# Fitting a nanobody to a THUMP-like domain

How does a binder settle on a surface that is both oily and charged? This site, on a THUMP-like domain-containing protein from Actinomycetes, mixes hydrophobic side chains that favor burial with charged ones that need water or a partner. All structures and binding effects here are computed, and none is measured.

Target sequence: MAQREARLPWARRFVVTEAMPFNVKRLRAALRDRGVGRLTVKKRGVSIEPDQLRRQLRLKGDASATCVLTRAGSTQVALLVSGP

Starting nanobody: QVQLVESGGGLVQTGGSLRLSCAASGRTNGDLSIGWFRQAPGKEREFVSSISLGSGRTFYANSVKGRFTISRDNAKNTVYLQMNSLKAEDTAVYYCAALAPYDDDEEGTTVRFYWGQGTQVTVSS

Numbering runs sequentially along each chain, without an antibody scheme. Replacements are always in the binder, and each design is compared with the template, the best design so far. The starting template has no reliable placement on the target, so we cannot say what its residues touch.

## The CDR2 and CDR3 loops

What is your call on Ser50→Arg in CDR2 with Pro101→Asp in CDR3: keep, cut, or indifferent?

Prediction: Cut; binding worsens. The binder remains unplaced, so no contacts explain why.

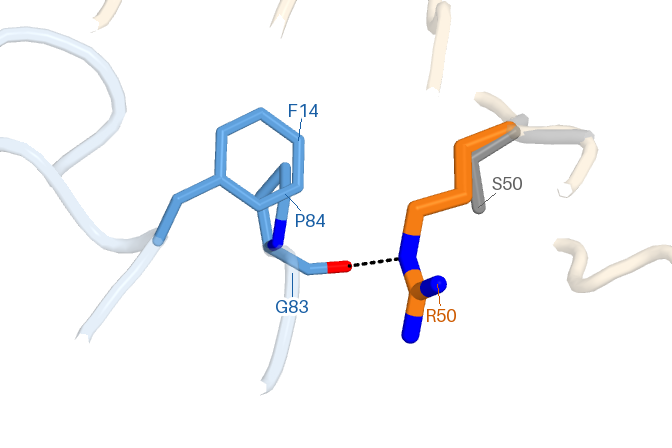
Ser50→Arg near the target's Phe14, Gly83 and Pro84, with the old binder overlaid on the new pose (old side chain gray, new orange, target blue). The close-ups each come from a single predicted structure, whose polar contacts are dashed; a bond that most other predictions lack is treated as absent in the text.

Does Glu106→Ser, which removes a CDR3 charge, damage binding?

Prediction: It doesn't; binding is stable. This charge seems to matter little here, and the template stays.

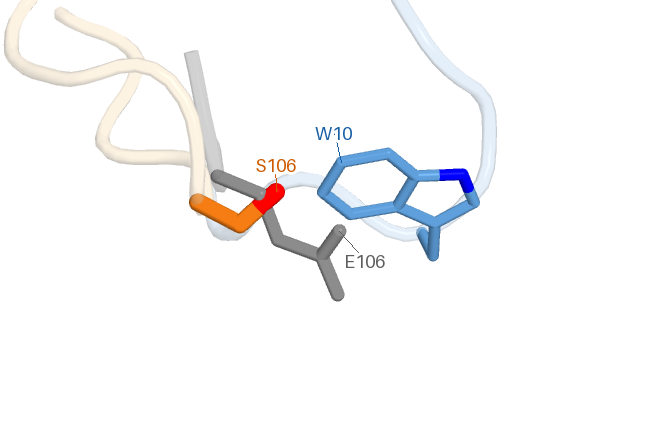
Glu106→Ser with the target's Trp10.

Does binding survive Ser52→Asp in CDR2 and Thr110→Ile in CDR3 intact?

Prediction: No, it weakens. Either the added acid or the oilier side chain could be responsible.

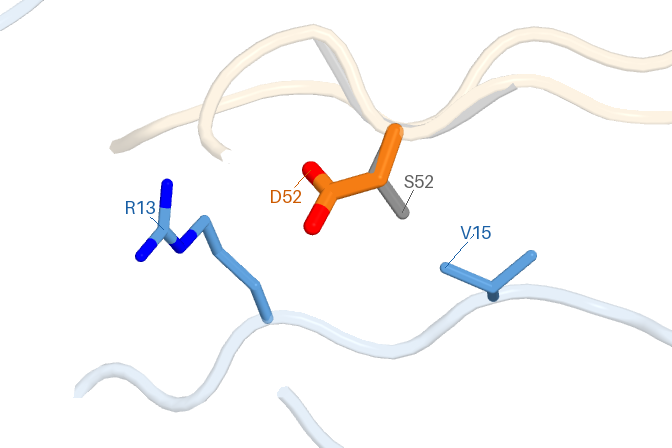
Ser52→Asp, overlaid on the new pose, with the target's Arg13 and Val15.

If CDR3 carried Pro101→Trp and Tyr102→Gly, would binding get stronger?

Prediction: No, it would weaken instead. Shifting the aromatic bulk and adding a flexible glycine may unsettle the loop.

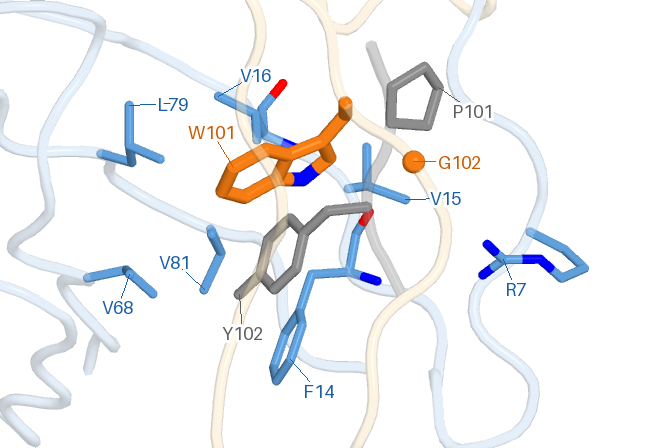
Pro101→Trp and Tyr102→Gly with target residues including Phe14, Val16 and Leu79.

Arg57→Leu makes a charged CDR2 position hydrophobic: keep, cut, or indifferent?

Prediction: Cut; binding worsens. The positive charge may be useful, though no dependable pose confirms it.

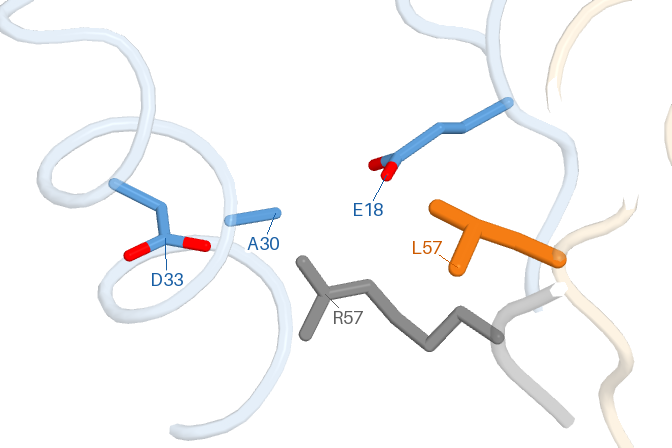
Arg57→Leu with the target's Glu18, Ala30 and Asp33.

Is binding damaged by Tyr114→Val at the end of CDR3?

Prediction: It isn't; binding holds steady. The ring appears dispensable here, and the template is unchanged.

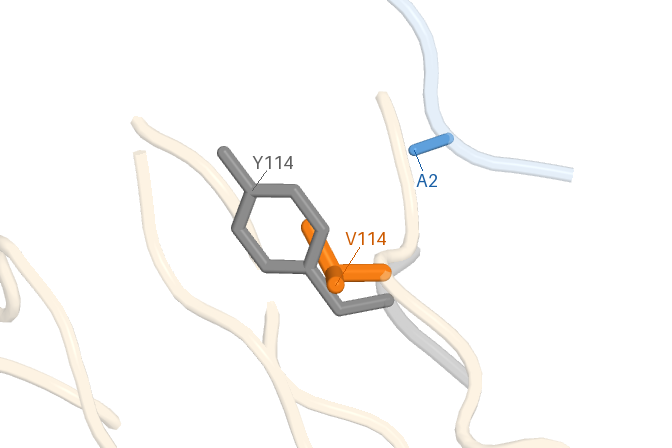
Tyr114→Val with the target's Ala2.

## Across the three loops

Does binding come through Asn29→Leu in CDR1 and Val111→Ser in CDR3 intact?

Prediction: No, it weakens. One loop gains hydrophobic surface as another loses it, and we cannot separate the effects.

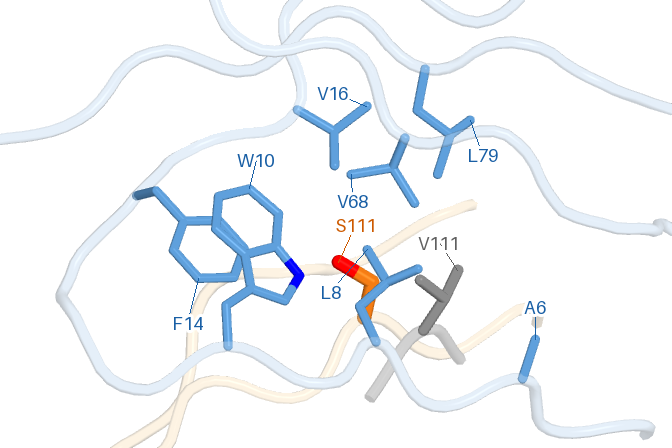
Val111→Ser with target residues including Trp10, Phe14 and Leu79.

Would Ser52→Met in CDR2 with Phe113→Met in CDR3 strengthen binding?

Prediction: No, it would weaken. Flexible methionines may cost more to order, but the placement is too uncertain to tell.

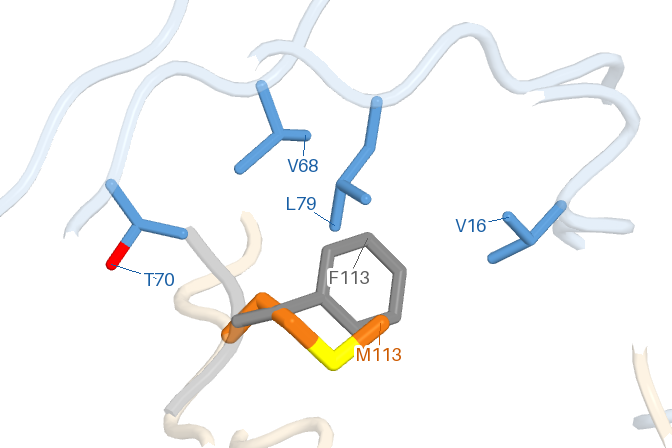
Phe113→Met, overlaid on the new pose, with the target's Val16, Val68, Thr70 and Leu79.

What about Ser52→Asp with the CDR3 charge reversal Asp105→Lys: keep, cut, or indifferent?

Prediction: Cut; binding worsens. Both designs with Asp52 lose ground, which casts suspicion on it without isolating it.

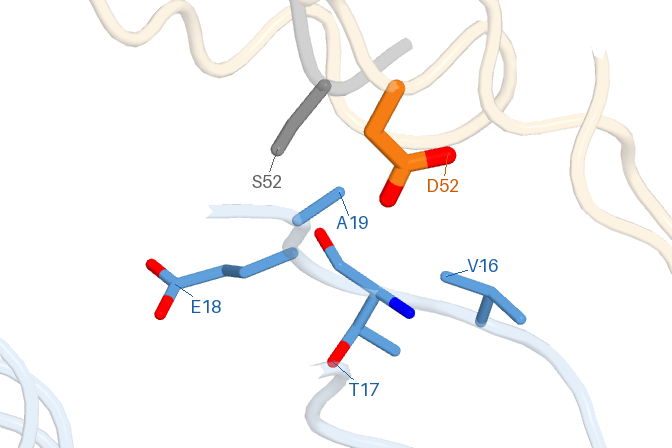
Ser52→Asp beside the target's Val16 through Ala19.

Do Arg57→His and Val111→Asn together damage binding?

Prediction: They do; binding suffers. Losing the arginine may again be costly, but so may making position 111 polar.

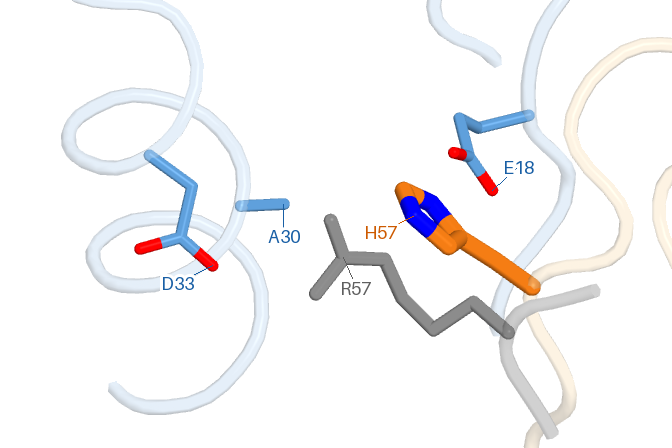
Arg57→His with the target's Glu18, Ala30 and Asp33.

Does binding survive two new CDR3 charges, Gly108→Asp and Val111→Arg?

Prediction: Not intact; it weakens. Every polar replacement of Val111 has fared worse, though always in company.

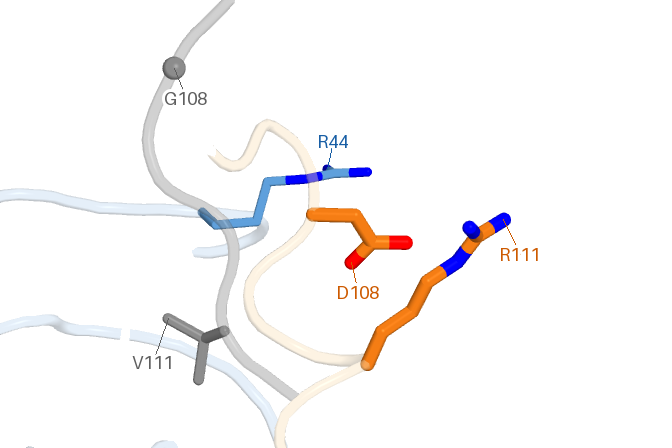
Val111→Arg and Gly108→Asp, overlaid on the new pose, with the target's Arg44.

If CDR1 carried Ser33→Glu, would binding get stronger?

Prediction: No, it would weaken instead. A longer, charged side chain may not fit, but the binder still has no trustworthy position to judge from.

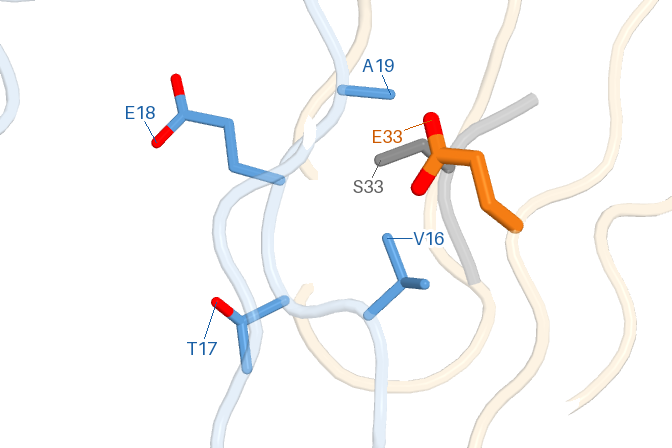
Ser33→Glu beside the target's Val16 through Ala19.

Your call on Pro101→Val alone in CDR3: keep, cut, or indifferent?

Prediction: Keep; binding improves, and this becomes the template. The binder now has a credible pose, with Val101 resting against the target's Phe14, Val16 and Val81 and making a backbone-to-backbone hydrogen bond with Phe14. Valine suits an extended backbone and has the amide hydrogen that proline lacks. Aspartate and tryptophan have that hydrogen too, so compact hydrophobic shape probably also matters, although both were tried only in pairs.

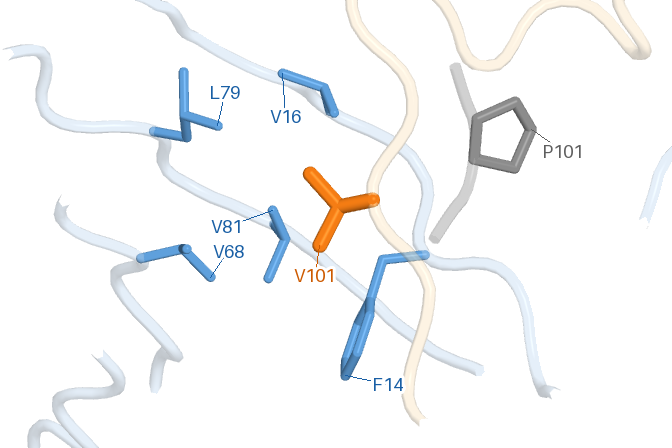
Pro101→Val, overlaid on the new pose, with the target's Phe14, Val16, Val68, Leu79 and Val81.

## Around the target's Arg12

The binder's Asp103 and Asp105 both form salt bridges with the target's Arg12. Asp103 also shares a backbone hydrogen bond with it and lies against Phe14. Do Asp103→Tyr and Asp105→Ser damage binding?

Prediction: They don't; binding is stable, and the template stays. Both salt bridges go, as does binder Glu107's hydrogen bond to target Arg44, but Tyr103 retains the backbone bond and the Phe14 contact. Gains elsewhere may compensate: the binder's Ser52 and Ser55 hydrogen-bond to the target's Ala19 and Glu18, and its Arg112 meets Glu5.

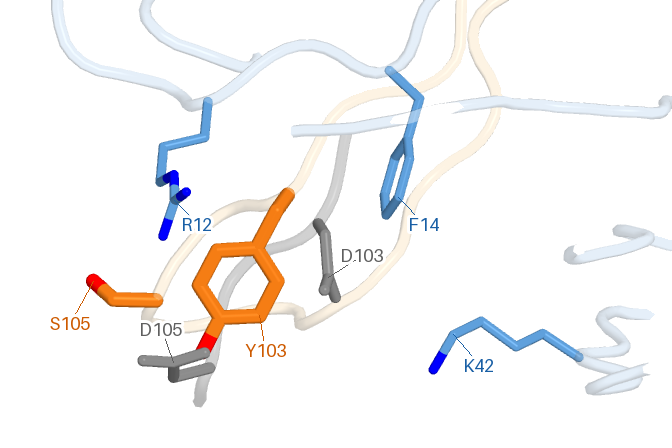
Asp103→Tyr and Asp105→Ser with the target's Arg12, Phe14 and Lys42.

In the template, Ser52 leans on the target's Glu18 and Asp103 pairs with Arg12. Does binding survive Ser52→Asn and Asp103→Glu intact?

Prediction: Yes, intact, with no gain to carry forward. Asn52 only grazes the target's Val16 and Thr17. Glu103 keeps the backbone bond and Phe14 contact but moves its salt bridge to Lys42, perhaps an even trade.

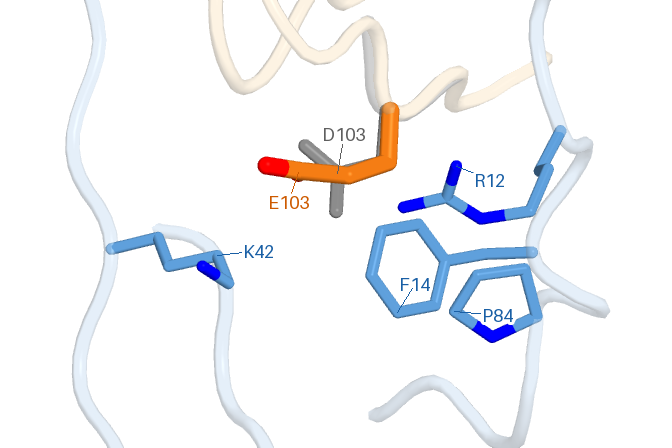
Asp103→Glu with the target's Arg12, Phe14, Lys42 and Pro84.

Asp31 in CDR1 just brushes the target's Val15 and Val16. If the binder carried Asp31→Ser along with Asp103→Glu, would binding get stronger?

Prediction: Yes, much stronger, and this becomes the template. Ser31 lightly touches Val16, while Glu103 holds Arg12's backbone, lies against Arg12 and Lys42, and forms a salt bridge with Lys42. The binder's Ser33 now meets target Glu18 and its Asn62 hydrogen-bonds to Arg26, though its Val111 leaves Leu79. Removing a charge beside two valines may ease burial, but neither replacement is tested alone, so the credit belongs to the pair.

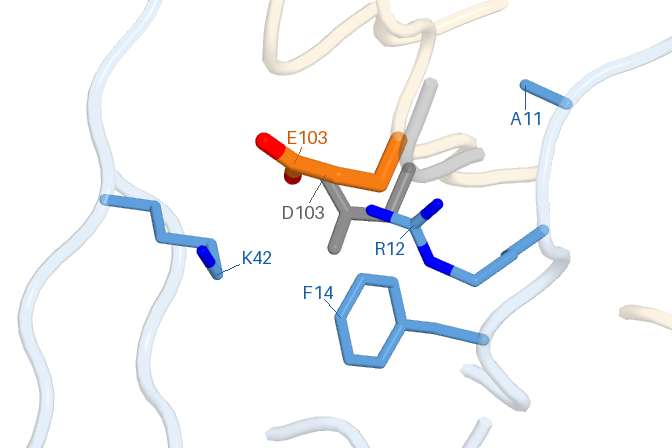
Asp103→Glu with the target's Ala11, Arg12, Phe14 and Lys42.

## CDR3 against the target's strands

The binder's Leu99 rests on the target's Leu79, and its Thr110 skims Arg44. Keep, cut, or indifferent for Leu99→Ile with Thr110→Gln?

Prediction: Keep; binding improves, giving a new template. Both new residues touch what their predecessors did, so their contacts explain little. The loop may shift, since binder Val111 now presses on Arg44 while Thr109 loses a backbone hydrogen bond to it.

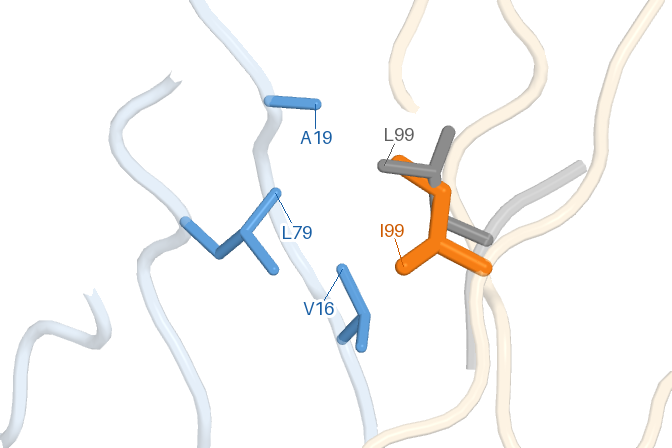
Leu99→Ile with the target's Val16, Ala19 and Leu79.

The binder's Asp105 pairs with the target's Arg12, and its Thr109 sits against Lys42 and Val68. Do Asp105→Glu and Thr109→Ser damage binding?

Prediction: They do; binding suffers, and the template stays. Glu105 finds no lasting partner, and Ser109 only grazes Lys42 and Arg44. Binder Val101 and Glu103 gain contacts with Val81 and Phe14, apparently too little to compensate. Since an earlier design loses the Asp105 salt bridge without net cost, threonine's missing methyl group may share the blame.

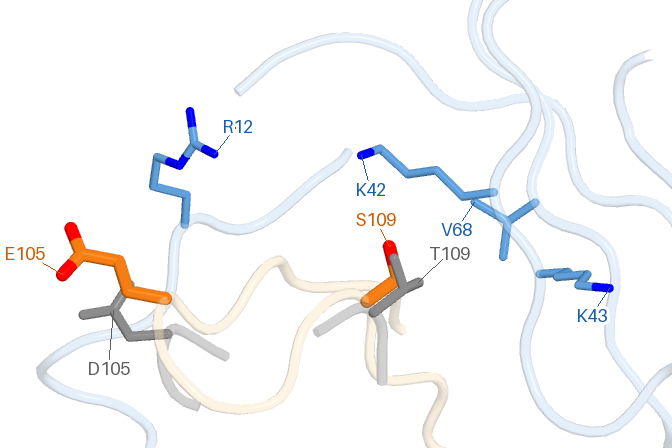
Thr109→Ser and Asp105→Glu with the target's Arg12, Lys42, Lys43 and Val68.

## The whole interface

The best design carries Asp31→Ser, Leu99→Ile, Pro101→Val, Asp103→Glu and Thr110→Gln. It has a confidently modelled interface and is predicted to bind far better than the start.

Final sequence: QVQLVESGGGLVQTGGSLRLSCAASGRTNGSLSIGWFRQAPGKEREFVSSISLGSGRTFYANSVKGRFTISRDNAKNTVYLQMNSLKAEDTAVYYCAAIAVYEDDEEGTQVRFYWGQGTQVTVSS

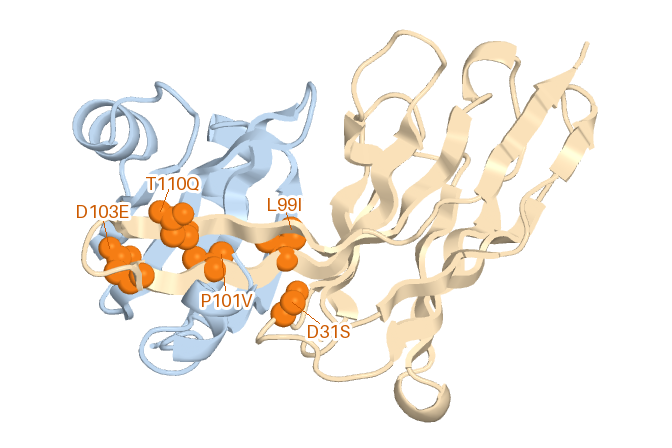
The final complex, with the target pale blue, the binder pale orange and the replaced side chains as orange spheres.

What does this target want? The predictions favor backbone pairing, with binder residues 30 and 32 bonding to the target's Val16, 101 to Phe14, and 103 to Arg12. They favor compact, branched side chains nearby: Val101 on Phe14 and Val16, Ile99 on Leu79, Thr109 on Val68, and Val111 on Thr70. The binder's Phe37, Phe47, Phe59 and Phe113 extend the packing.

Charges in the model have specific partners. The binder's Glu103, Asp105, Glu107 and Glu44 pair with the target's Lys42, Arg12, Arg4 and Arg71, respectively. Its Arg57 reaches the target's Glu18 and Asp33, and its Arg112 reaches Glu5.

The predictions also favor small neutral residues at binder positions 31, 33, 50 and 52, where the last three serines hydrogen-bond to the target's backbone at Ala19 or Thr17. They argue against proline at 101, glutamate at 33 and losing Arg57. More tentatively, since the evidence comes from paired replacements, they disfavor aspartate at 31 or 52, polar residues at 111, and trimming Thr109.